Scientist: The target is the bacterial copper homeostasis protein CutC homolog: MKLEVCCYSAESALIAEKSGANRIELCDNFLEGGTTPSYSTIEFTVKNLKIPVNVIIRPRGGDFLYSEIEYQIIKRDILQAKKLGANGVVTGFLKSNGEIDFRRTEEVVGLAKPMEVTFHRAFDMCKIRCWLYRN

The starting nanobody, numbered sequentially, is: QVQLVESGGGLVQAGGSLRLSCAASGFSGDINNAYWYRQAPGKEREWVAAIIRSPDNIRYADSVKGRFTISRDNAKNTVYLQMNSLKPEDTAVYYCNVFLFGGYVDDDDYWGQGTQVTVSA

Predicted starting complex, target first:
Amino acid sequence: MKLEVCCYSAESALIAEKSGANRIELCDNFLEGGTTPSYSTIEFTVKNLKIPVNVIIRPRGGDFLYSEIEYQIIKRDILQAKKLGANGVVTGFLKSNGEIDFRRTEEVVGLAKPMEVTFHRAFDMCKIRCWLYRN
Amino acid sequence: QVQLVESGGGLVQAGGSLRLSCAASGFSGDINNAYWYRQAPGKEREWVAAIIRSPDNIRYADSVKGRFTISRDNAKNTVYLQMNSLKPEDTAVYYCNVFLFGGYVDDDDYWGQGTQVTVSA
């Protein structure tokens, strides 16, 4: 069984690896359910762990109905995670009717290559990697 | 000043081989991660091969698996792409893109000018 652990700091990610985690979802801002960690948190974690590090890309808590400015920030943060050598990113895009925004999703999947893309709270029709991270 | 120079392109018959090089100069650090892309006329640039940090491993686009091999020599700060069993569909300008250890990221990607690979039938 593969175990993904959500971590809210580089130190907790190191502890999770030592404790047998197979992959890390790296976040910041525990109280908002996880937002994009700082550049230095990503860099340190990627350089110092031997298991895959996936990075949450969320500019704010709340819904997945991002403005165009927020979407531009998301795309830039995805490129930064790629530059820093992350295994993948975790993101999600919805439309106001609650359906997946396939246009933004397809653009981000292309932008993220060769990184893996995981949808947080993915619907069944989403085919971008889902991991069992909560035994 | 940091520069990337791609080399090793050329004209080759289908089934032949080429070895591309991407030499990084103007610094003394190690390559952190590295990518090869290609762009055929009238098409979008597409990713081909990567050495990625997390986990420290190698990835290939499906179209080149088993035929292309990416490698690096950190002592020379050079990334290679060995291309075997070349097909006319591999005709493109090949670009490398690298990221270096020990530097702050200033949004400046290091890209070369590209090297042309032409595979004749």

All structures and binding outcomes here are computational predictions, and none has been measured.

What happens in the first round, with N32S+P55I+R59S+G102A?

Colleague: That is a poorer predicted binder, with no reliable pose. In CDR2, Pro55 lay against target Pro52 and Asn87, while Arg59 hydrogen-bonded to target Asn87 and Pro114. The other two positions made little contact, but no single substitution can be blamed.

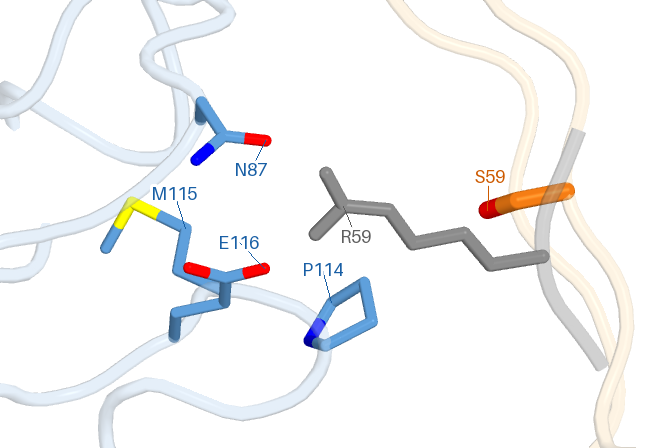
R59S beside target Asn87 and Pro114, with the old side chain gray, the new one orange and target residues blue. Each close-up shows one of several predicted models, with close polar atoms joined by dashes; the text follows the consensus of the predictions, so the two can differ.

Scientist: What about S54G, in CDR2?

Colleague: It is also a poorer predicted binder, and its placement is uncertain. Ser54 nestled against target Val46, Ala86 and Asn87 and hydrogen-bonded to the backbone of target Val53. Glycine removes the hydroxyl and may loosen the loop.

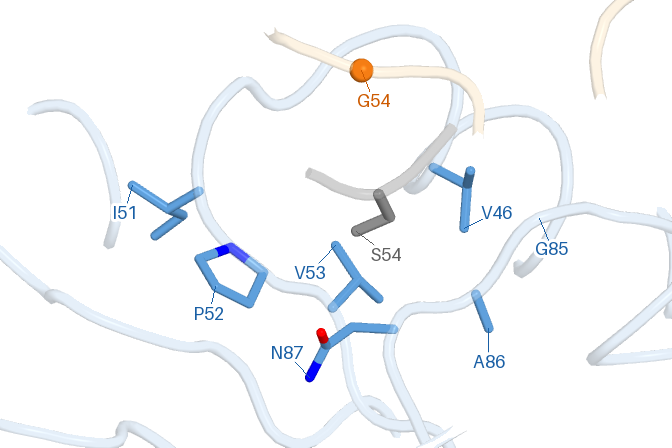
S54G among target Val46, Val53, Ala86 and Asn87.

Scientist: And V105G, in CDR3?

Colleague: Again we get a poorer predicted binder without a dependable pose. Valine rested on Tyr39 in a target helix, a hydrophobic contact this arrangement may need.

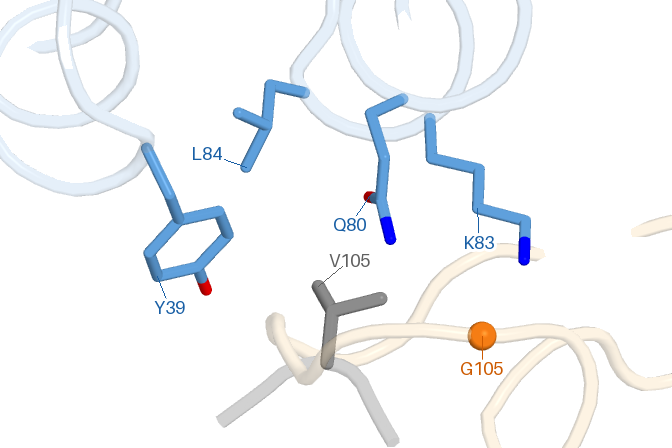
V105G near target Tyr39.

Scientist: How does R59S fare alone?

Colleague: By itself it makes a poorer predicted binder, with no clear pose. Serine is probably too short to reach the backbone of target Asn87 and Pro114 as arginine does.

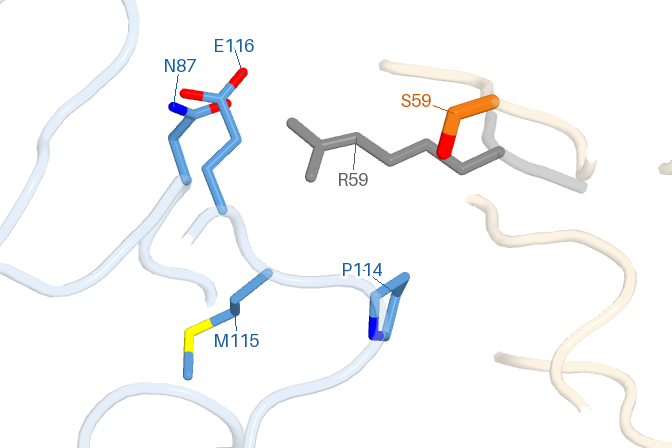
R59S with target Asn87, Pro114 and Met115.

Scientist: What does I52F+S54N+N57E+V105H do?

Colleague: This is a better predicted binder and becomes the baseline. The pose shifts. In CDR2, Phe52 lies against target Asn87, where isoleucine only grazed target Pro114, and Glu57 gains contact with target Pro52. Asn54 hydrogen-bonds to target Asn87 and the backbone of Lys50 and Ile51.

Position 105 loses target Tyr39, and CDR1's Asn33 trades backbone bonds with target Lys82 and Lys83 for one with Gly85. The credit belongs to the set.

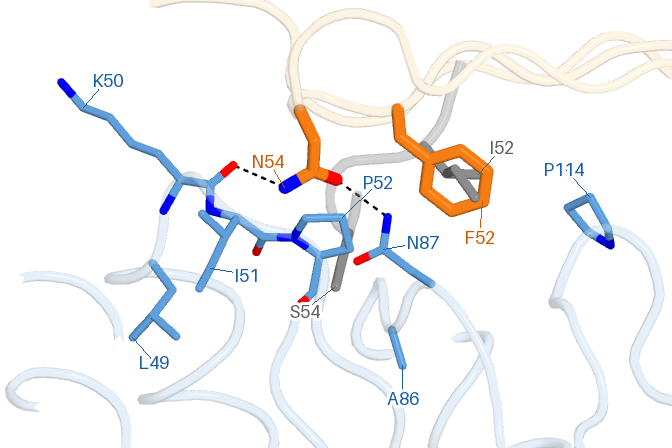
S54N and I52F near target Lys50, Ile51, Asn87 and Pro114.

Scientist: Next is F101Y, in CDR3.

Colleague: The result is a poorer predicted binder. Phenylalanine sat on target Val46 and Lys47, whereas tyrosine lies along Lys47 through Lys50. Binder Asn54 loses its bonds to target Ile51 and Asn87, so accommodating the hydroxyl may disturb CDR2.

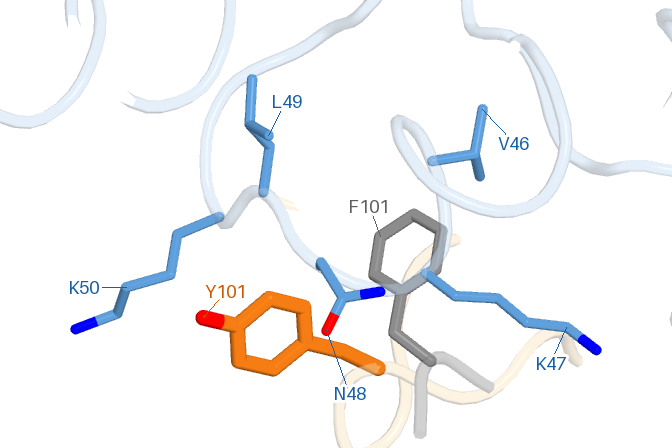
F101Y beside target Val46 through Lys50.

Scientist: What about N33L+P55Y+R59G+F101H?

Colleague: That is a far poorer predicted binder, with no trustworthy pose. Leu33 and Gly59 lack the side-chain donors that could bond to target Gly85, Asn87 and Pro114. His101 brings a more polar ring to target Val46, and Tyr55 adds bulk near target Lys50. Their effects cannot be separated.

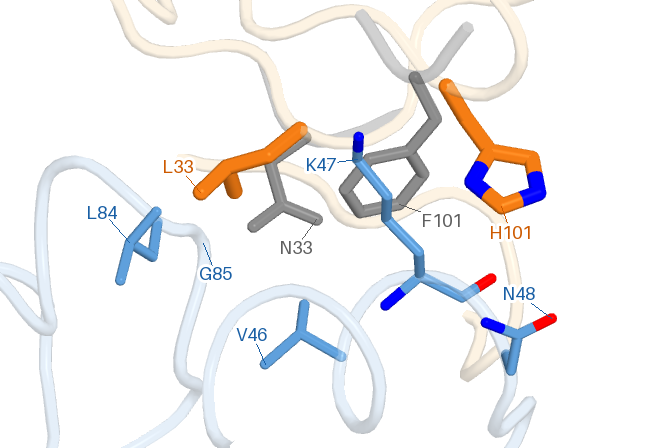
F101H and N33L near target Val46, Lys47 and Gly85.

Scientist: And Y35K+N54Y+F101L+G103D?

Colleague: This too is a far poorer predicted binder that finds no settled position. It replaces the rings covering target Pro114 and Val46, along with the Asn54 amide that bonded to the target's loops. Gly103 had no stable contact. Any of these changes could contribute.

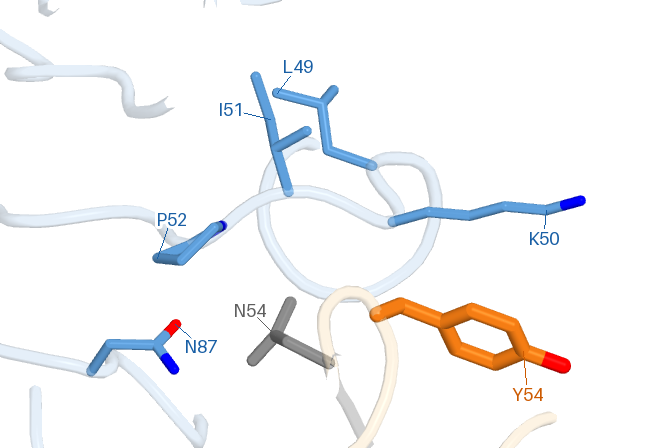
N54Y near target Lys50, Ile51 and Asn87.

Scientist: How does R59H+H105Q turn out?

Colleague: It gives a far poorer predicted binder, without a convincing pose. His105 had no consistent partner, so I suspect the loss of Arg59's bonds to the target backbone, though the pair doesn't isolate it.

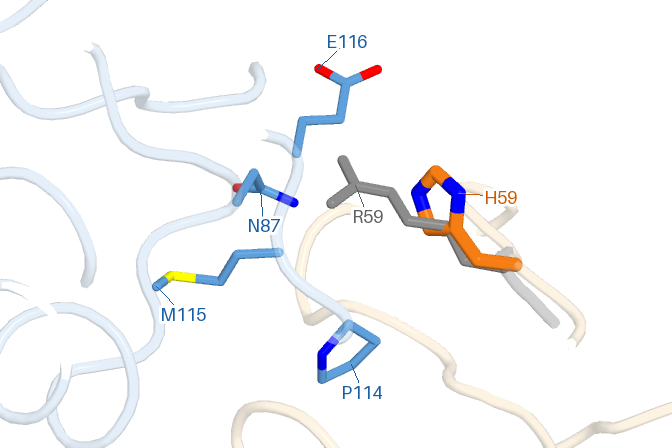
R59H beside target Asn87 and Pro114.

Scientist: What comes of F99I, in CDR3?

Colleague: A better predicted binder, which becomes the baseline. Phenylalanine lay over target Lys83, Leu84 and Gly85, while isoleucine meets target Lys47. Binder Arg53 gains contact with target Val46 and hydrogen bonds to Ile51 and Asn87. The smaller side chain may let CDR2 settle closer.

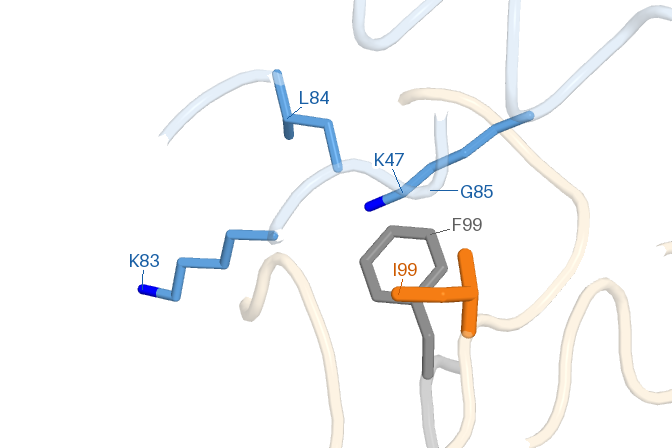
F99I with target Lys47, Lys83, Leu84 and Gly85.

Scientist: And P55G, in CDR2?

Colleague: The design is a better predicted binder, so this is carried forward too. Proline only brushed target Lys50, but glycine forms a backbone-to-backbone hydrogen bond with it. Glycine's flexibility and its backbone NH, which proline lacks, could explain that.

Nearby, Phe52 gains target Ala86 and Asn54 bonds to the backbone of target Val46. Arg53 exchanges its recent contacts for a bond to the backbone of target Lys47.

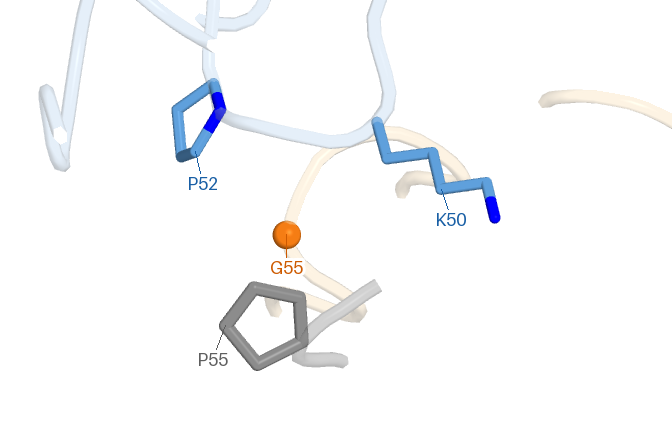
P55G near target Lys50 and Pro52.

Scientist: What does R59N do?

Colleague: It leaves a far poorer predicted binder. Asparagine keeps the backbone bond to target Pro114 but loses the one to Asn87, and a new contact between binder Asp108 and target Lys83 doesn't compensate. Bridging both loops seems to take arginine's length and multiple donors.

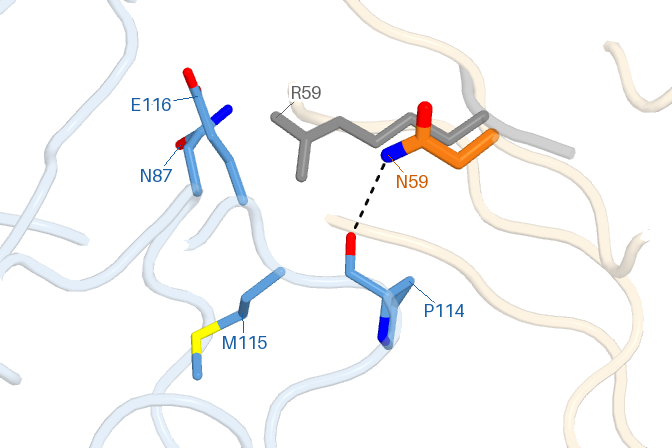
R59N with target Asn87 and Pro114.

Scientist: What about D107T, in CDR3?

Colleague: Predicted binding is about the same, and the baseline stays. Aspartate has no regular partner in this pose, and threonine only skims target Gln80 and Lys83.

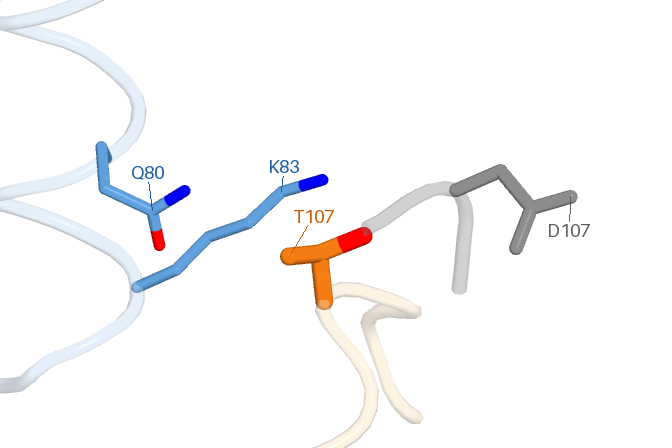
D107T near target Gln80 and Lys83.

Scientist: And A50L, in CDR2?

Colleague: That makes a far poorer predicted binder, with no credible pose. Alanine sits against target Pro114, and leucine probably crowds a space suited to a methyl group.

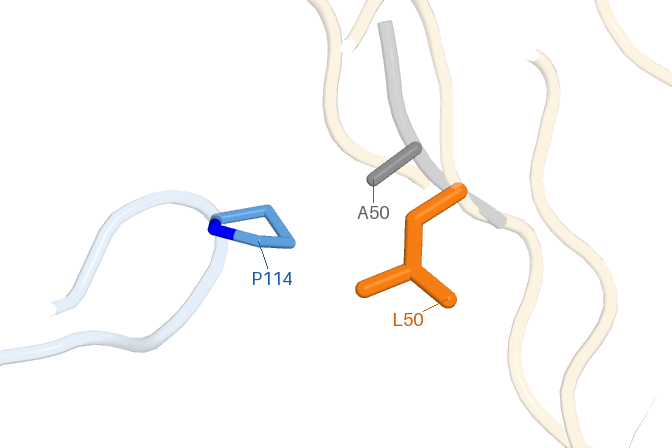
A50L beside target Pro114.

Scientist: How does D106E fare?

Colleague: It is neither a better nor a poorer predicted binder, so it isn't kept. This CDR3 aspartate had only glancing contact with target Gln80 and Lys83, and the longer glutamate finds no lasting partner.

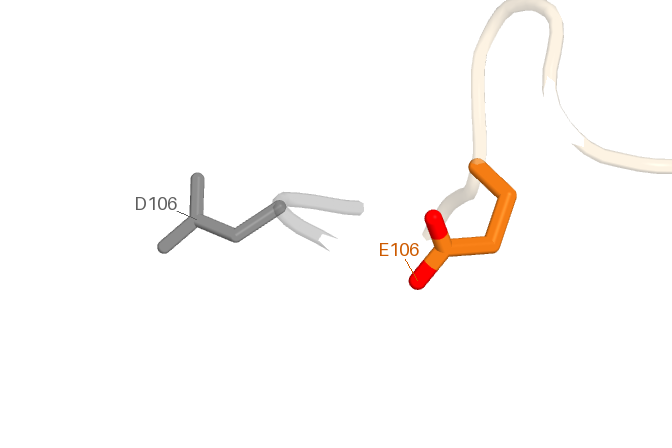
D106E, with no target residue close enough to draw.

Scientist: What if position 54 reverts, with N54S?

Colleague: We get a poorer predicted binder. Asparagine bonded to the backbone of target Val46, Leu49 and Ile51, while serine merely grazes target Lys50. The pose shifts, and binder Phe52 loses target Ala86 and Pro114. The longer amide appears to anchor CDR2 in this arrangement.

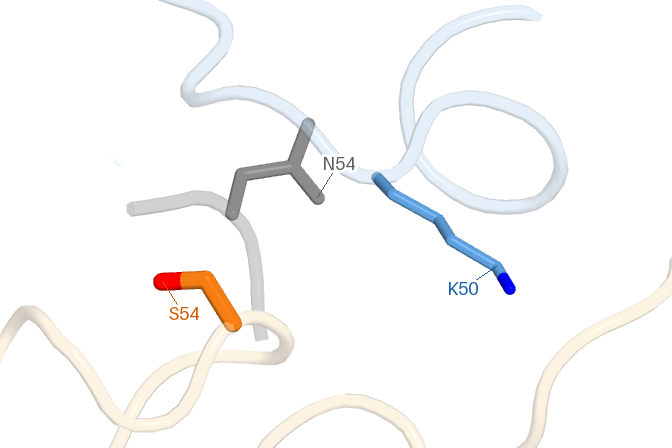
N54S near target Lys50.

Scientist: And H105G+D107T?

Colleague: Together they make a better predicted binder and the new baseline. Neither old residue had a steady contact. Now both backbones hydrogen-bond to target Glu43, and Thr107 adds a side-chain bond to it and touches target Leu84. Binder Tyr104 settles onto target Glu43, Phe44 and Lys47, although Phe101 leaves Val46.

D107T alone changed little, so Gly105 seems to matter, by itself or in partnership, perhaps by letting CDR3 approach the helix. Glycine there hurt in the starting pose, but that meant giving up valine's contact with target Tyr39.

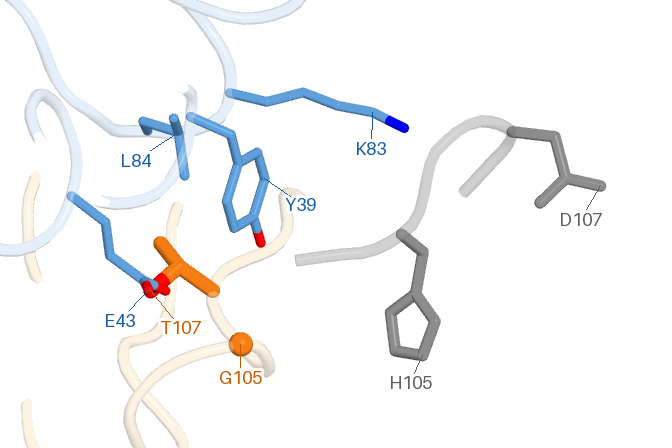
D107T and H105G near target Tyr39, Glu43, Lys83 and Leu84.

Scientist: Which design is best overall?

Colleague: That last one, carrying I52F+S54N+P55G+N57E+F99I+V105G+D107T. It is a far better predicted binder than the start, with a confidently modelled interface: QVQLVESGGGLVQAGGSLRLSCAASGFSGDINNAYWYRQAPGKEREWVAAIFRNGDEIRYADSVKGRFTISRDNAKNTVYLQMNSLKPEDTAVYYCNVILFGGYGDTDDYWGQGTQVTVSA

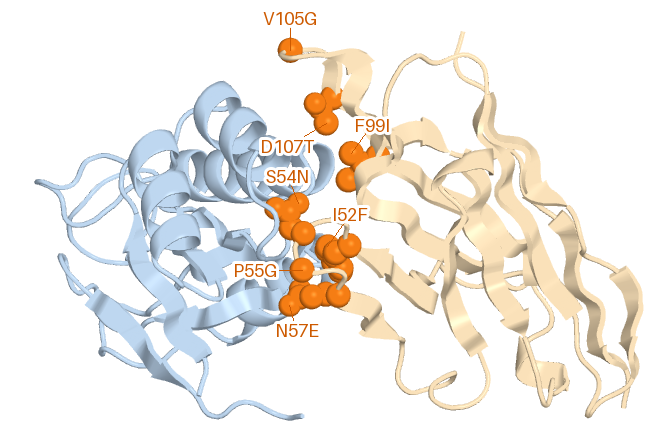
The final complex, with the target pale blue, the binder pale orange and side chains that differ from the start as orange spheres.

Scientist: So what does this target want from a binder?

Colleague: The predictions favor hydrogen bonds to its exposed backbone. On the binder, that means long Arg59 bridging target Asn87 and Pro114, Arg53 and Asn54 engaging the stretch from Val46 to Ile51, flexible Gly55 pairing with Lys50, and Asn33 reaching Gly85. Target Pro114 suits a cover of binder Tyr35, Trp47 and Phe52, with small Ala50 alongside.

In CDR3 they favor isoleucine at 99, aromatic Phe101 and Tyr104 against the helix bearing target Lys47, and Gly105 with Thr107 at target Glu43. Binder Asp30 and Asp108 form salt bridges with target Lys47 and Lys83, though neither position was varied.

They argue against shortening residue 59 or 54, enlarging Ala50, or adding a hydroxyl to Phe101. And a substitution's value can depend on its neighbors and the pose, as positions 105 and 107 suggest.